Researcher: The target is an ArsR family transcriptional regulator from Leptospira. The site combines its lysine-rich N-terminal stretch with a patch of helices and loops bearing hydrophobic and acidic side chains.

The target sequence: MTKELKRKPKETTKKNGQWTFLSNHSHVLICLSKDPEMRLKDVAVLVGITERAVQTIVKDLVDASILQKSKDGRRNQYIIQSDQKLRHPLEANHSISELLKLGK

The starting binder, a nanobody: QVQLVESGGGLVQPGGSLRLSCAASGRLSLFFAGLRLAWFRQAPGQGLEAVATINWNSDSIYYADSVKGRFTISRDNSKNTLYLQMNSLRAEDTAVYYCAAAGYYSDEYHYWGQGTLVTVSS

Backbone model:
């Protein structure tokens, strides 16, 4: 029999009006750079978005040839083309590998 | 696959102290520094009770009223380890203690350890 939690702890969570410098595309890349076989459900938990949103981001990254998806047995394996350039003109002299250093 | 493992439980007399540890391993250890962490406990026949929580940079710490001033939560991100220092233990602190982790933006704890038993008895 499952019992309801007696008291929820007070905790810091994302609130209305909070923002981050990096987009969720960047956050997904950081997750997959650390764990190329991470399940997308775990990426969703860590980034703080839905699994469907993660799947859309992965599709964007694959369509842009930034991410390659392969299946090795029961898990997808992701390869990041980290020598490609960032996509905004203000950051065009820098590569994805420089972005990924922020997650280290 | 269990990625959080508690240790340090045992039998202790009232007024005694214990230090619980929770080590992250495997994939979870790669992201430990960004996780929100907590200790929960469950006494026999009772529901889960949140004991203490700590965010990723330790700037927000919460304690249940029943443990304030007696318990201290802390984390060491270099060792991928969460701690609970329990002082002035009482019989009512007897429970299985669970380590839990959540993504920073999640309202729920998604990763749980198997628990460690703390018994406070003469």
């Amino acid at each position: 029999m499952t019992k309801e939690l007696k008291r929820k702890p007070k905790e810091t969570t994302k609130k209305n009006g909070q923002w981050t410098f990096l987009s969720n595309h960047s956050h997904v890349l950081i997750c997959l750079s650390k764990d190329p076989e991470m399940r997308l459900k775990d990426v969703a938990v860590l980034v703080g978005i839905t699994e469907r949103a993660v799947q859309t981001i992965v599709k964007d990254l694959v369509d842009a040839s930034i991410l390659q998806k392969s299946k090795d047995g029961r898990r997808n394996q992701y390869i990041i083309q980290s020598d490609q350039k960032l996509r905004h003109p203000l950051e065009a002299n820098h590569s994805i590998s420089e972005l990924l250093k922020l997650g280290k | 696959q269990v990625q959080l493992v508690e240790s340090g439980g045992g039998l202790v007399q009232p007024g005694g102290s214990l230090r619980l540890s929770c080590a992250a391993s495997g994939r979870l250890s790669l992201f430990f520094a960004g996780l929100r962490l907590a200790w929960f406990r469950q006494a026999p026949g009772q529901g889960l009770e949140a004991v203490a929580t700590i965010n990723w940079n330790s700037d927000s710490i919460y304690y249940a009223d029943s443990v304030k001033g007696r318990f201290t939560i802390s984390r060491d991100n270099s060792k991928n380890t969460l701690y609970l220092q329990m002082n002035s233990l009482r019989a009512e602190d007897t429970a299985v203690y669970y380590c839990a982790a959540a993504g920073y933006y999640s309202d729920e704890y998604h990763y749980w350890g198997q628990g460690t038993l703390v018994t406070v008895s003469s």

Modeller: The structures and outcomes here are all computed predictions, so experiments might show something different. Numbering is sequential along each chain, with no antibody scheme, and every mutation is in the binder.

Researcher: Would Arg27Trp with Tyr62Asn hurt the binder's grip?

Modeller: No, it is predicted to improve it. In CDR1, Arg27 forms salt bridges with target Asp35 and Glu37 but sits near the like charge of target Arg75. Trp27 instead rests against target Met38 and Asp42 in a shifted pose. In CDR2, Asn62 gives up the tyrosine's packing on target Lys10 and Glu11. A broad ring on methionine may outweigh these losses, though neither mutation is isolated. This candidate becomes the running best.

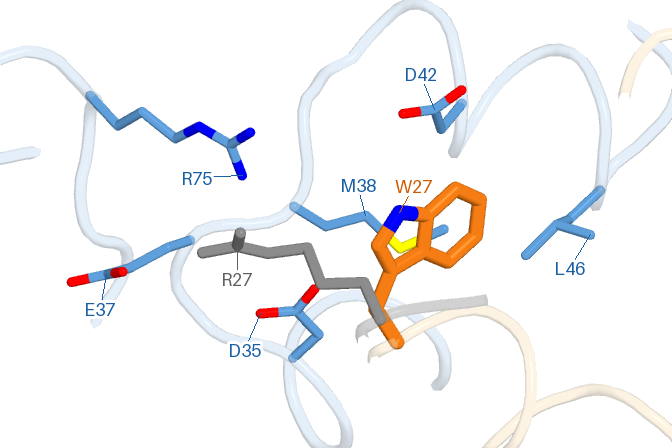
Arg27Trp, with the old side chain gray, the new one orange and target residues blue, including Asp35, Glu37, Met38, Asp42 and Arg75. Each close-up shows one of several predicted models, with close polar atoms joined by dashes; some don't hold up in repeat predictions, and the text doesn't count them.

Researcher: What is your verdict on Phe31Val with Tyr105Arg: help, hindrance or neither?

Modeller: A large predicted hindrance. Phe31 in CDR1 nestles among target Cys31, Lys34, Met38 and Leu46, while Tyr105 in CDR3 meets target Lys14 and Gly48. The candidate cannot be placed reliably, so its contacts are unknown. Valine may be too small to fill the ring's place.

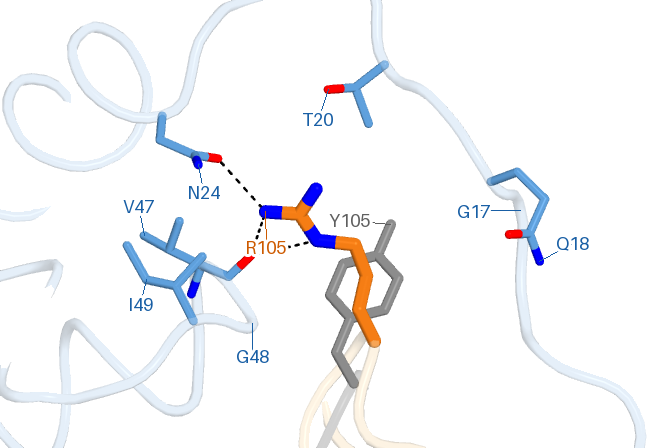
Tyr105Arg near target Gln18, Thr20, Asn24, Val47 and Gly48.

Researcher: Does binding survive Asn62Tyr with Tyr104Val intact?

Modeller: Yes, and it is predicted to improve. Asn62 has no stable partner, whereas the restored tyrosine lies against target Lys10. Position 104 in CDR3 goes from grazing target Gln18 to grazing Thr13. Ring packing along lysine plausibly helps, although the pose also moves and valine may contribute. Both mutations join Trp27 in the running best.

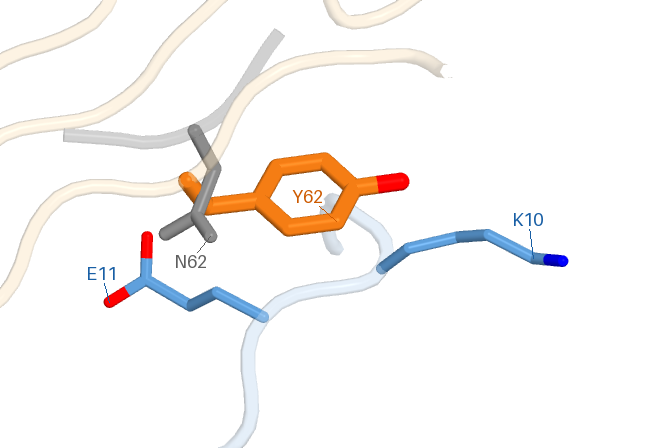
Asn62Tyr beside target Lys10 and Glu11.

Researcher: Would Trp27Arg with Asp59Gly hurt the grip?

Modeller: Yes, predicted binding weakens greatly. Arg27 trades packing on target Met38 and Asp42 for its old salt bridges, again near target Arg75. Position 59 in CDR2 has no lasting contact either way. The binder shifts, and its Arg36 loses a salt bridge to target Glu11. This suggests that packing serves position 27 better than charge pairing, though glycine could also loosen CDR2.

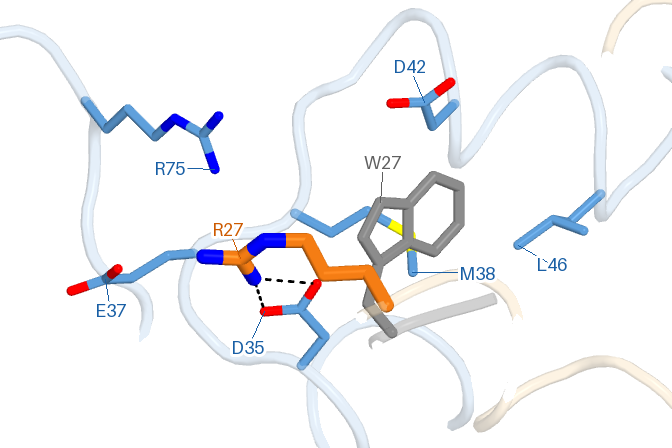
Trp27Arg among target Asp35, Glu37, Met38, Asp42 and Arg75.

Researcher: Is Leu37Lys with His110Tyr a help, a hindrance or neither?

Modeller: A hindrance, as modelled. Neither residue at 37 in CDR1 steadily touches the target, and both rings at 110 in CDR3 lean on target Val45. The pose changes and binder Tyr98 leaves target Met1, but the mutated residues' own contacts do not explain the decline.

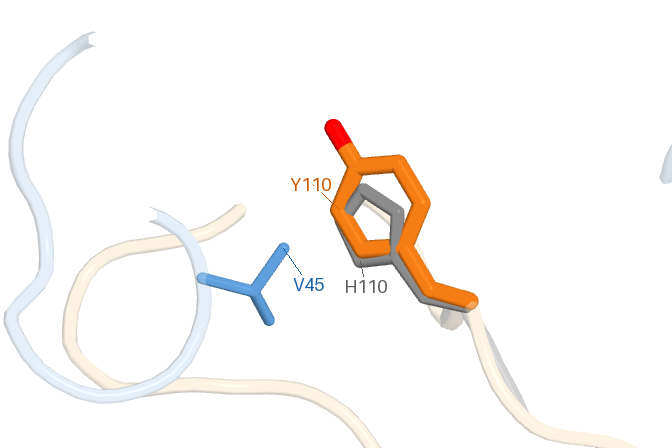
His110Tyr beside target Val45.

Researcher: Does binding survive Trp27Arg with Tyr105Arg?

Modeller: No, it is expected to weaken sharply. Position 27 again abandons target Met38 and Asp42. Position 105 exchanges packing on target Lys15 and Gly48 for hydrogen bonds to target Asn24 and the Val47 backbone. As the pose moves, binder Arg36 loses its salt bridge and Tyr111 its packing on target Asp42. Removing tryptophan could account for much of this, leaving Arg105's effect unclear.

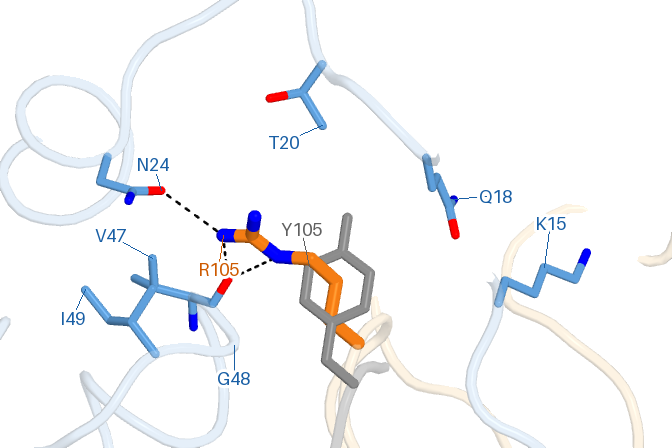
Tyr105Arg with target Lys15, Asn24, Val47 and Gly48.

Researcher: Would Thr53Glu with Tyr111His loosen the grip?

Modeller: Yes, severely, by prediction. In CDR2, Glu53 still touches target Pro9 but loses threonine's hydrogen bond to target Glu11, whose charge may repel it. In CDR3, Tyr111 hydrogen-bonds to target Asp42 and packs against it and Val45, while the shorter histidine only brushes Asp42. Either loss could matter.

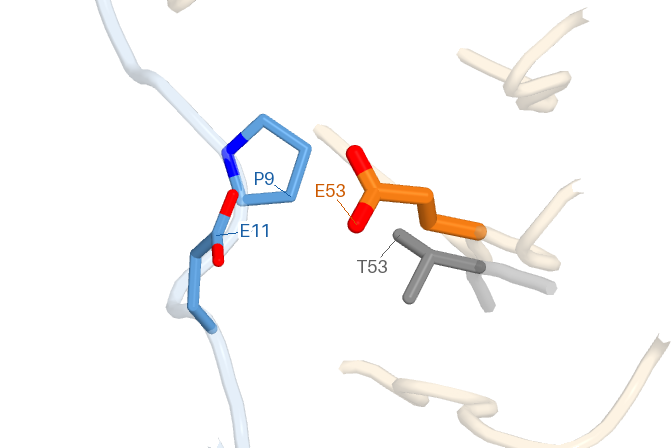
Thr53Glu next to target Pro9 and Glu11.

Researcher: Your verdict on Trp27Ile with Tyr62His?

Modeller: A predicted hindrance. Ile27 keeps contact with target Met38 and Asp42 and adds Asp35, while His62 loses the tyrosine's hold on target Lys10. Larger aromatic surfaces may suit both positions, but the pair cannot tell us which matters more.

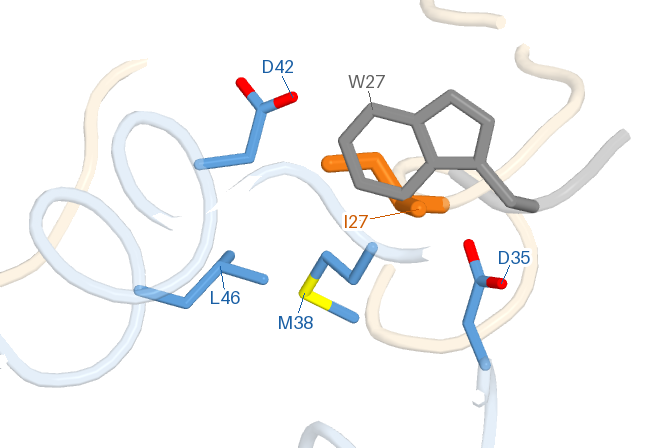
Trp27Ile with target Asp35, Met38, Asp42 and Leu46.

Researcher: Does binding come through Thr53Asn with Gly103Ile intact?

Modeller: No, computed binding is far weaker. Beforehand, Thr53 engages target Pro9 and Glu11, and Gly103 in CDR3 just reaches target Val45. Afterwards no dependable arrangement emerges. A branched side chain replacing glycine might crowd the interface or restrict the loop, but there are no contacts to confirm that.

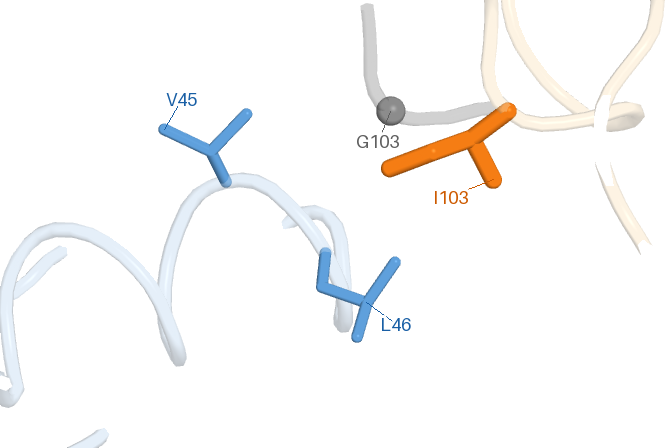
Gly103Ile near target Val45 and Leu46.

Researcher: Would Phe31Tyr with Tyr105Phe hurt?

Modeller: Yes, the predicted grip is much weaker. Tyr31 retains the phenylalanine's partners and adds a hydrogen bond to the backbone of target Cys31. Phe105 leaves target Lys15 and Gly48 for Thr20. Burying a hydroxyl at 31 may cost more in lost hydration than the bond repays, or the move at 105 may be responsible.

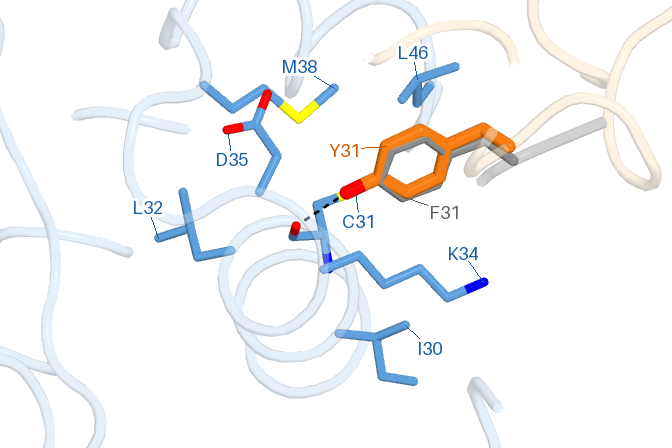
Phe31Tyr among target Cys31, Lys34, Met38 and Leu46.

Researcher: Does Trp27Ser with Tyr105Asn help, hinder or do neither?

Modeller: It hinders modelled binding. Ser27 leaves target Met38 and Asp42 to hydrogen-bond with Asp35. Asn105 loses target Lys15 but stays on Gly48 and bonds to its backbone. In this altered pose, small polar side chains apparently fail to replace the packing of two large rings.

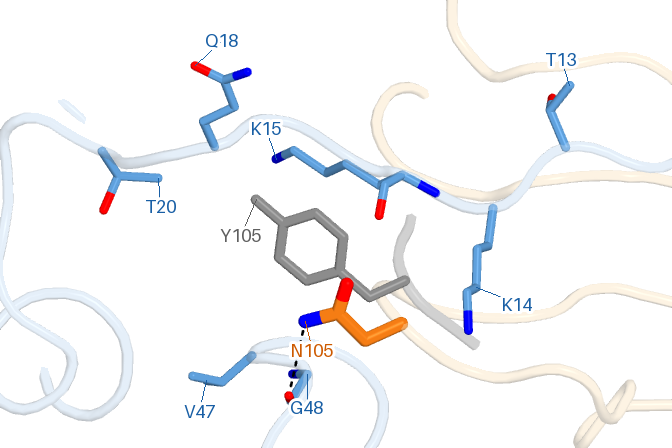
Tyr105Asn near target Lys15, Val47 and Gly48.

Researcher: Does binding survive Phe31Leu with Tyr105His?

Modeller: No, it is predicted to fall steeply. The original rings touch the target's Met38 patch and its Lys15 and Gly48, respectively, and their replacements yield no trustworthy pose. Leucine is hydrophobic too, so position 31 may need phenylalanine's flat shape, although 105 changes alongside it again.

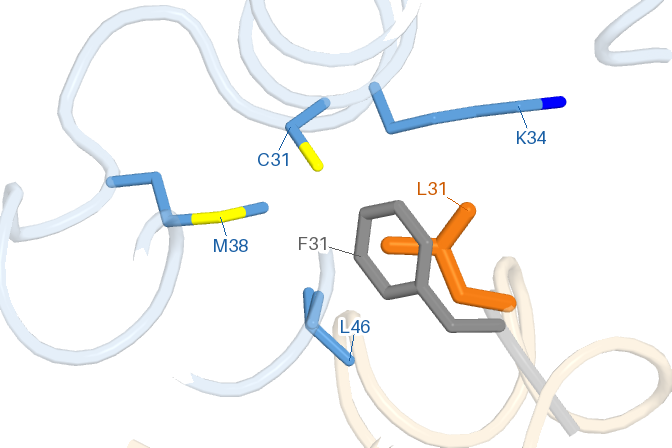
Phe31Leu with target Cys31, Lys34, Met38 and Leu46.

Researcher: Would Tyr62Asn with Tyr111Leu hurt the grip?

Modeller: Yes, a large loss is expected. These tyrosines engage target Lys10 from CDR2 and target Asp42 and Val45 from CDR3, and without them the binder's placement is uncertain. Leucine cannot hydrogen-bond to Asp42, which offers one explanation, but Asn62 may add to the damage.

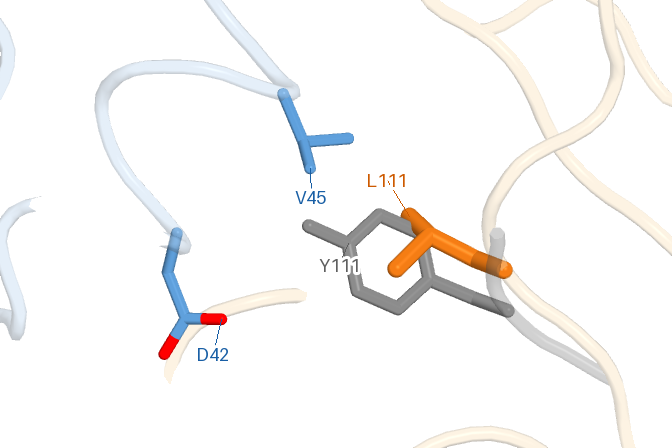
Tyr111Leu beside target Asp42 and Val45.

Researcher: How do you judge Tyr105Met with Asp107Tyr?

Modeller: A hindrance, in the predictions. The binder repositions, with Met105 touching target Gln18 instead of Lys15 and Gly48. Nearby in CDR3, Asp107 skims target Lys8 and Thr13, whereas Tyr107 finds no steady partner. Removing an acid beside such a basic stretch may be part of the cost.

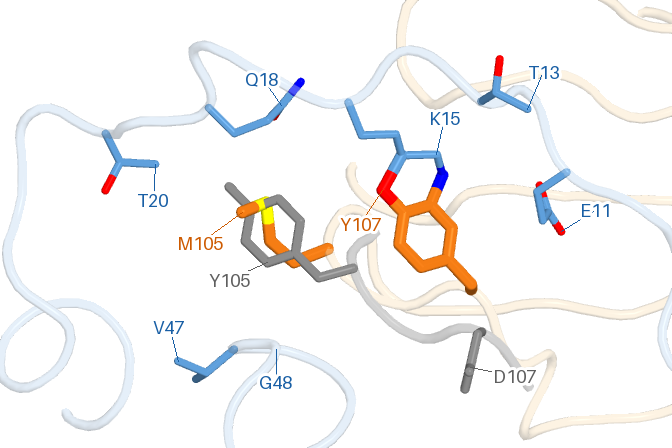
Tyr105Met and Asp107Tyr near target Thr13, Lys15, Gln18 and Gly48.

Researcher: Does binding stay intact with Gly103Val and His110Leu?

Modeller: No, modelled binding weakens greatly. Val103 turns a glancing contact into packing on target Val45 and Leu46, and Leu110 keeps histidine's contact with Val45. However, the pose shifts and binder Tyr111 loses both its bond and its packing to target Asp42, which bonds to binder Trp27 instead. Added bulk may be displacing a more valuable contact.

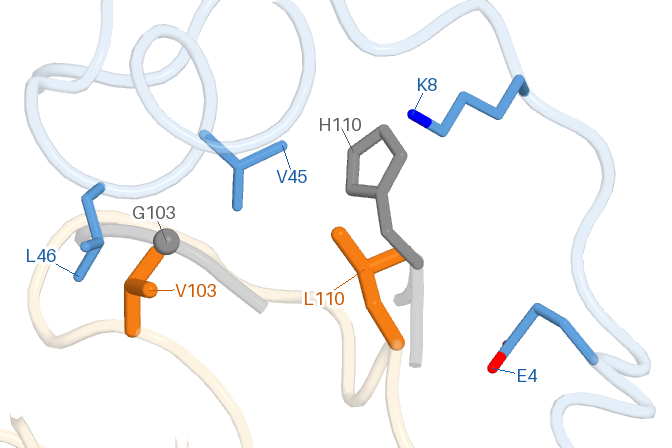
Gly103Val and His110Leu with target Glu4, Lys8, Val45 and Leu46.

Researcher: Would Arg36Asp with Tyr105Arg hurt the grip?

Modeller: No, it is predicted to strengthen it. Reversing the charge at 36 in CDR1 swaps a salt bridge with target Glu11 for one with Lys8. Arg105 leaves target Lys15, keeps Gly48 and hydrogen-bonds to the Val47 backbone. The pose adjusts, and binder Gly103 and Ser106 gain backbone hydrogen bonds to target Lys8. An acid plausibly suits this lysine-rich stretch, though the credit belongs to the pair. Both enter the running best.

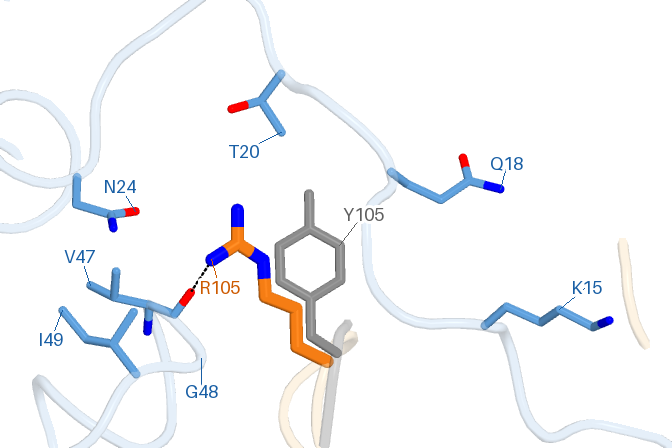
Tyr105Arg beside target Lys15, Val47 and Gly48.

Researcher: Help, hindrance or neither for Trp27Arg with Tyr109Asp?

Modeller: A major hindrance, as computed. Trp27 covers target Met38 and Asp42, while Tyr109 in CDR3 lies along target Arg7 and Lys8 and pairs backbones with Lys6. The candidate has no convincing placement. Losing two aromatic contacts is a likely cause, even with opposite charges available near both replacements.

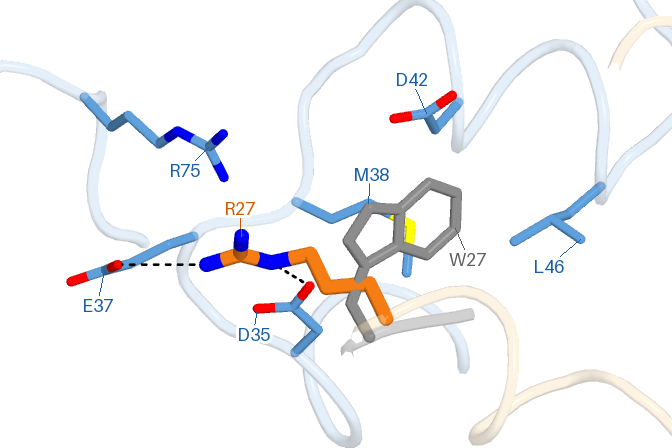
Trp27Arg near target Asp35, Glu37, Met38, Asp42 and Arg75.

Researcher: Does binding survive Ala102His with Tyr111Lys?

Modeller: No, it is expected to be far weaker. In CDR3, His102 presses on target Lys8, which alanine hardly reaches, and binder Gly103 loses its bond to that lysine. Lys111 forms a salt bridge with target Asp42 but lacks tyrosine's packing on Asp42 and Val45. Charge may be a poor substitute for the ring, and histidine may disturb the fit around Lys8.

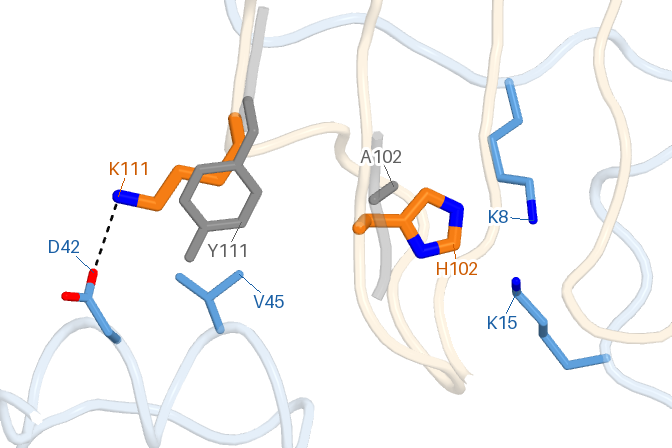
Tyr111Lys and Ala102His with target Lys8, Lys15, Asp42 and Val45.

Researcher: Would Asp36Arg with Tyr109Phe hurt the grip?

Modeller: Yes, predicted binding weakens. Arg36 turns from target Lys8 back to Glu11, and Phe109 loses the tyrosine's contacts with target Lys6, Arg7 and Lys8. The pose moves, and binder Gly103 also releases Lys8. Either mutation might unsettle the network around that lysine.

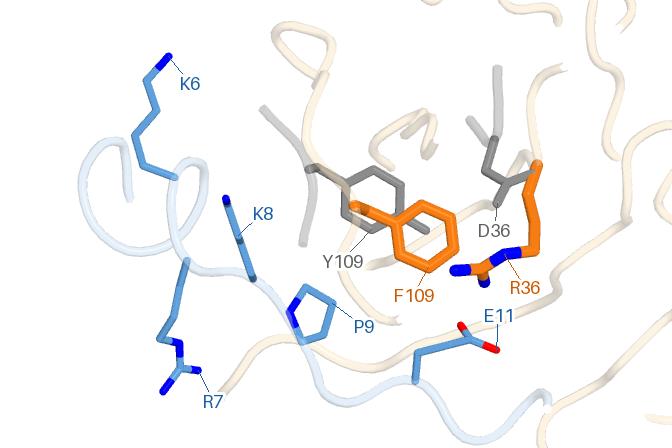
Tyr109Phe and Asp36Arg along target Lys6, Arg7, Lys8, Pro9 and Glu11.

Researcher: Which candidate is best overall?

Modeller: The one carrying Arg27Trp, Arg36Asp, Tyr104Val and Tyr105Arg, with Tyr62 restored. Its predicted binding is far better than the start's, with moderate confidence in the interface.

Its sequence: QVQLVESGGGLVQPGGSLRLSCAASGWLSLFFAGLDLAWFRQAPGQGLEAVATINWNSDSIYYADSVKGRFTISRDNSKNTLYLQMNSLRAEDTAVYYCAAAGVRSDEYHYWGQGTLVTVSS

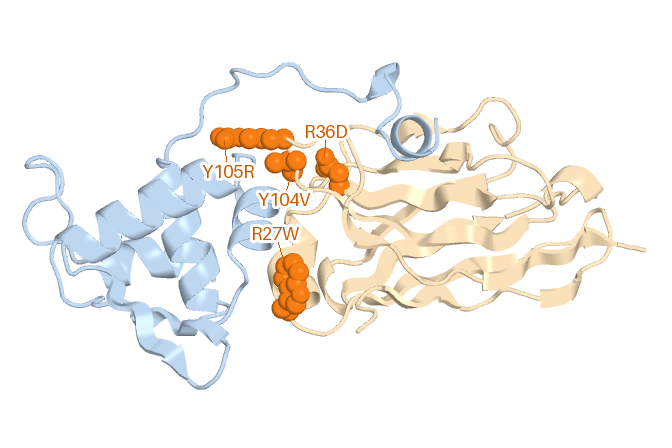
The whole final complex, with the target pale blue, the binder pale orange and side chains that differ from the start as orange spheres.

Researcher: What does this target want from a binder?

Modeller: Since the mutations come in pairs, preferences at single positions are inferences. On the helical patch, the predictions favor aromatic binder residues: Trp27 against target Met38 and Asp42, Phe31 among target Cys31, Lys34, Met38 and Leu46, and Tyr111 both bonding to target Asp42 and covering Val45.

Along the N-terminal stretch, they favor an acid at binder position 36 and CDR3 backbone bonds around target Lys8, with binder Tyr109 on target Arg7 and Lys8, and binder Thr53 and Tyr62 by target Pro9. Binder Arg105 suits the target backbone at Val47, though it appears in an improvement only alongside Asp36.

They argue against arginine or small residues at binder position 27, replacing the rings at 31 or 111, and adding bulk at Ala102 or Gly103. Candidates that gain a hydrogen bond or salt bridge while giving up aromatic packing usually fare worse.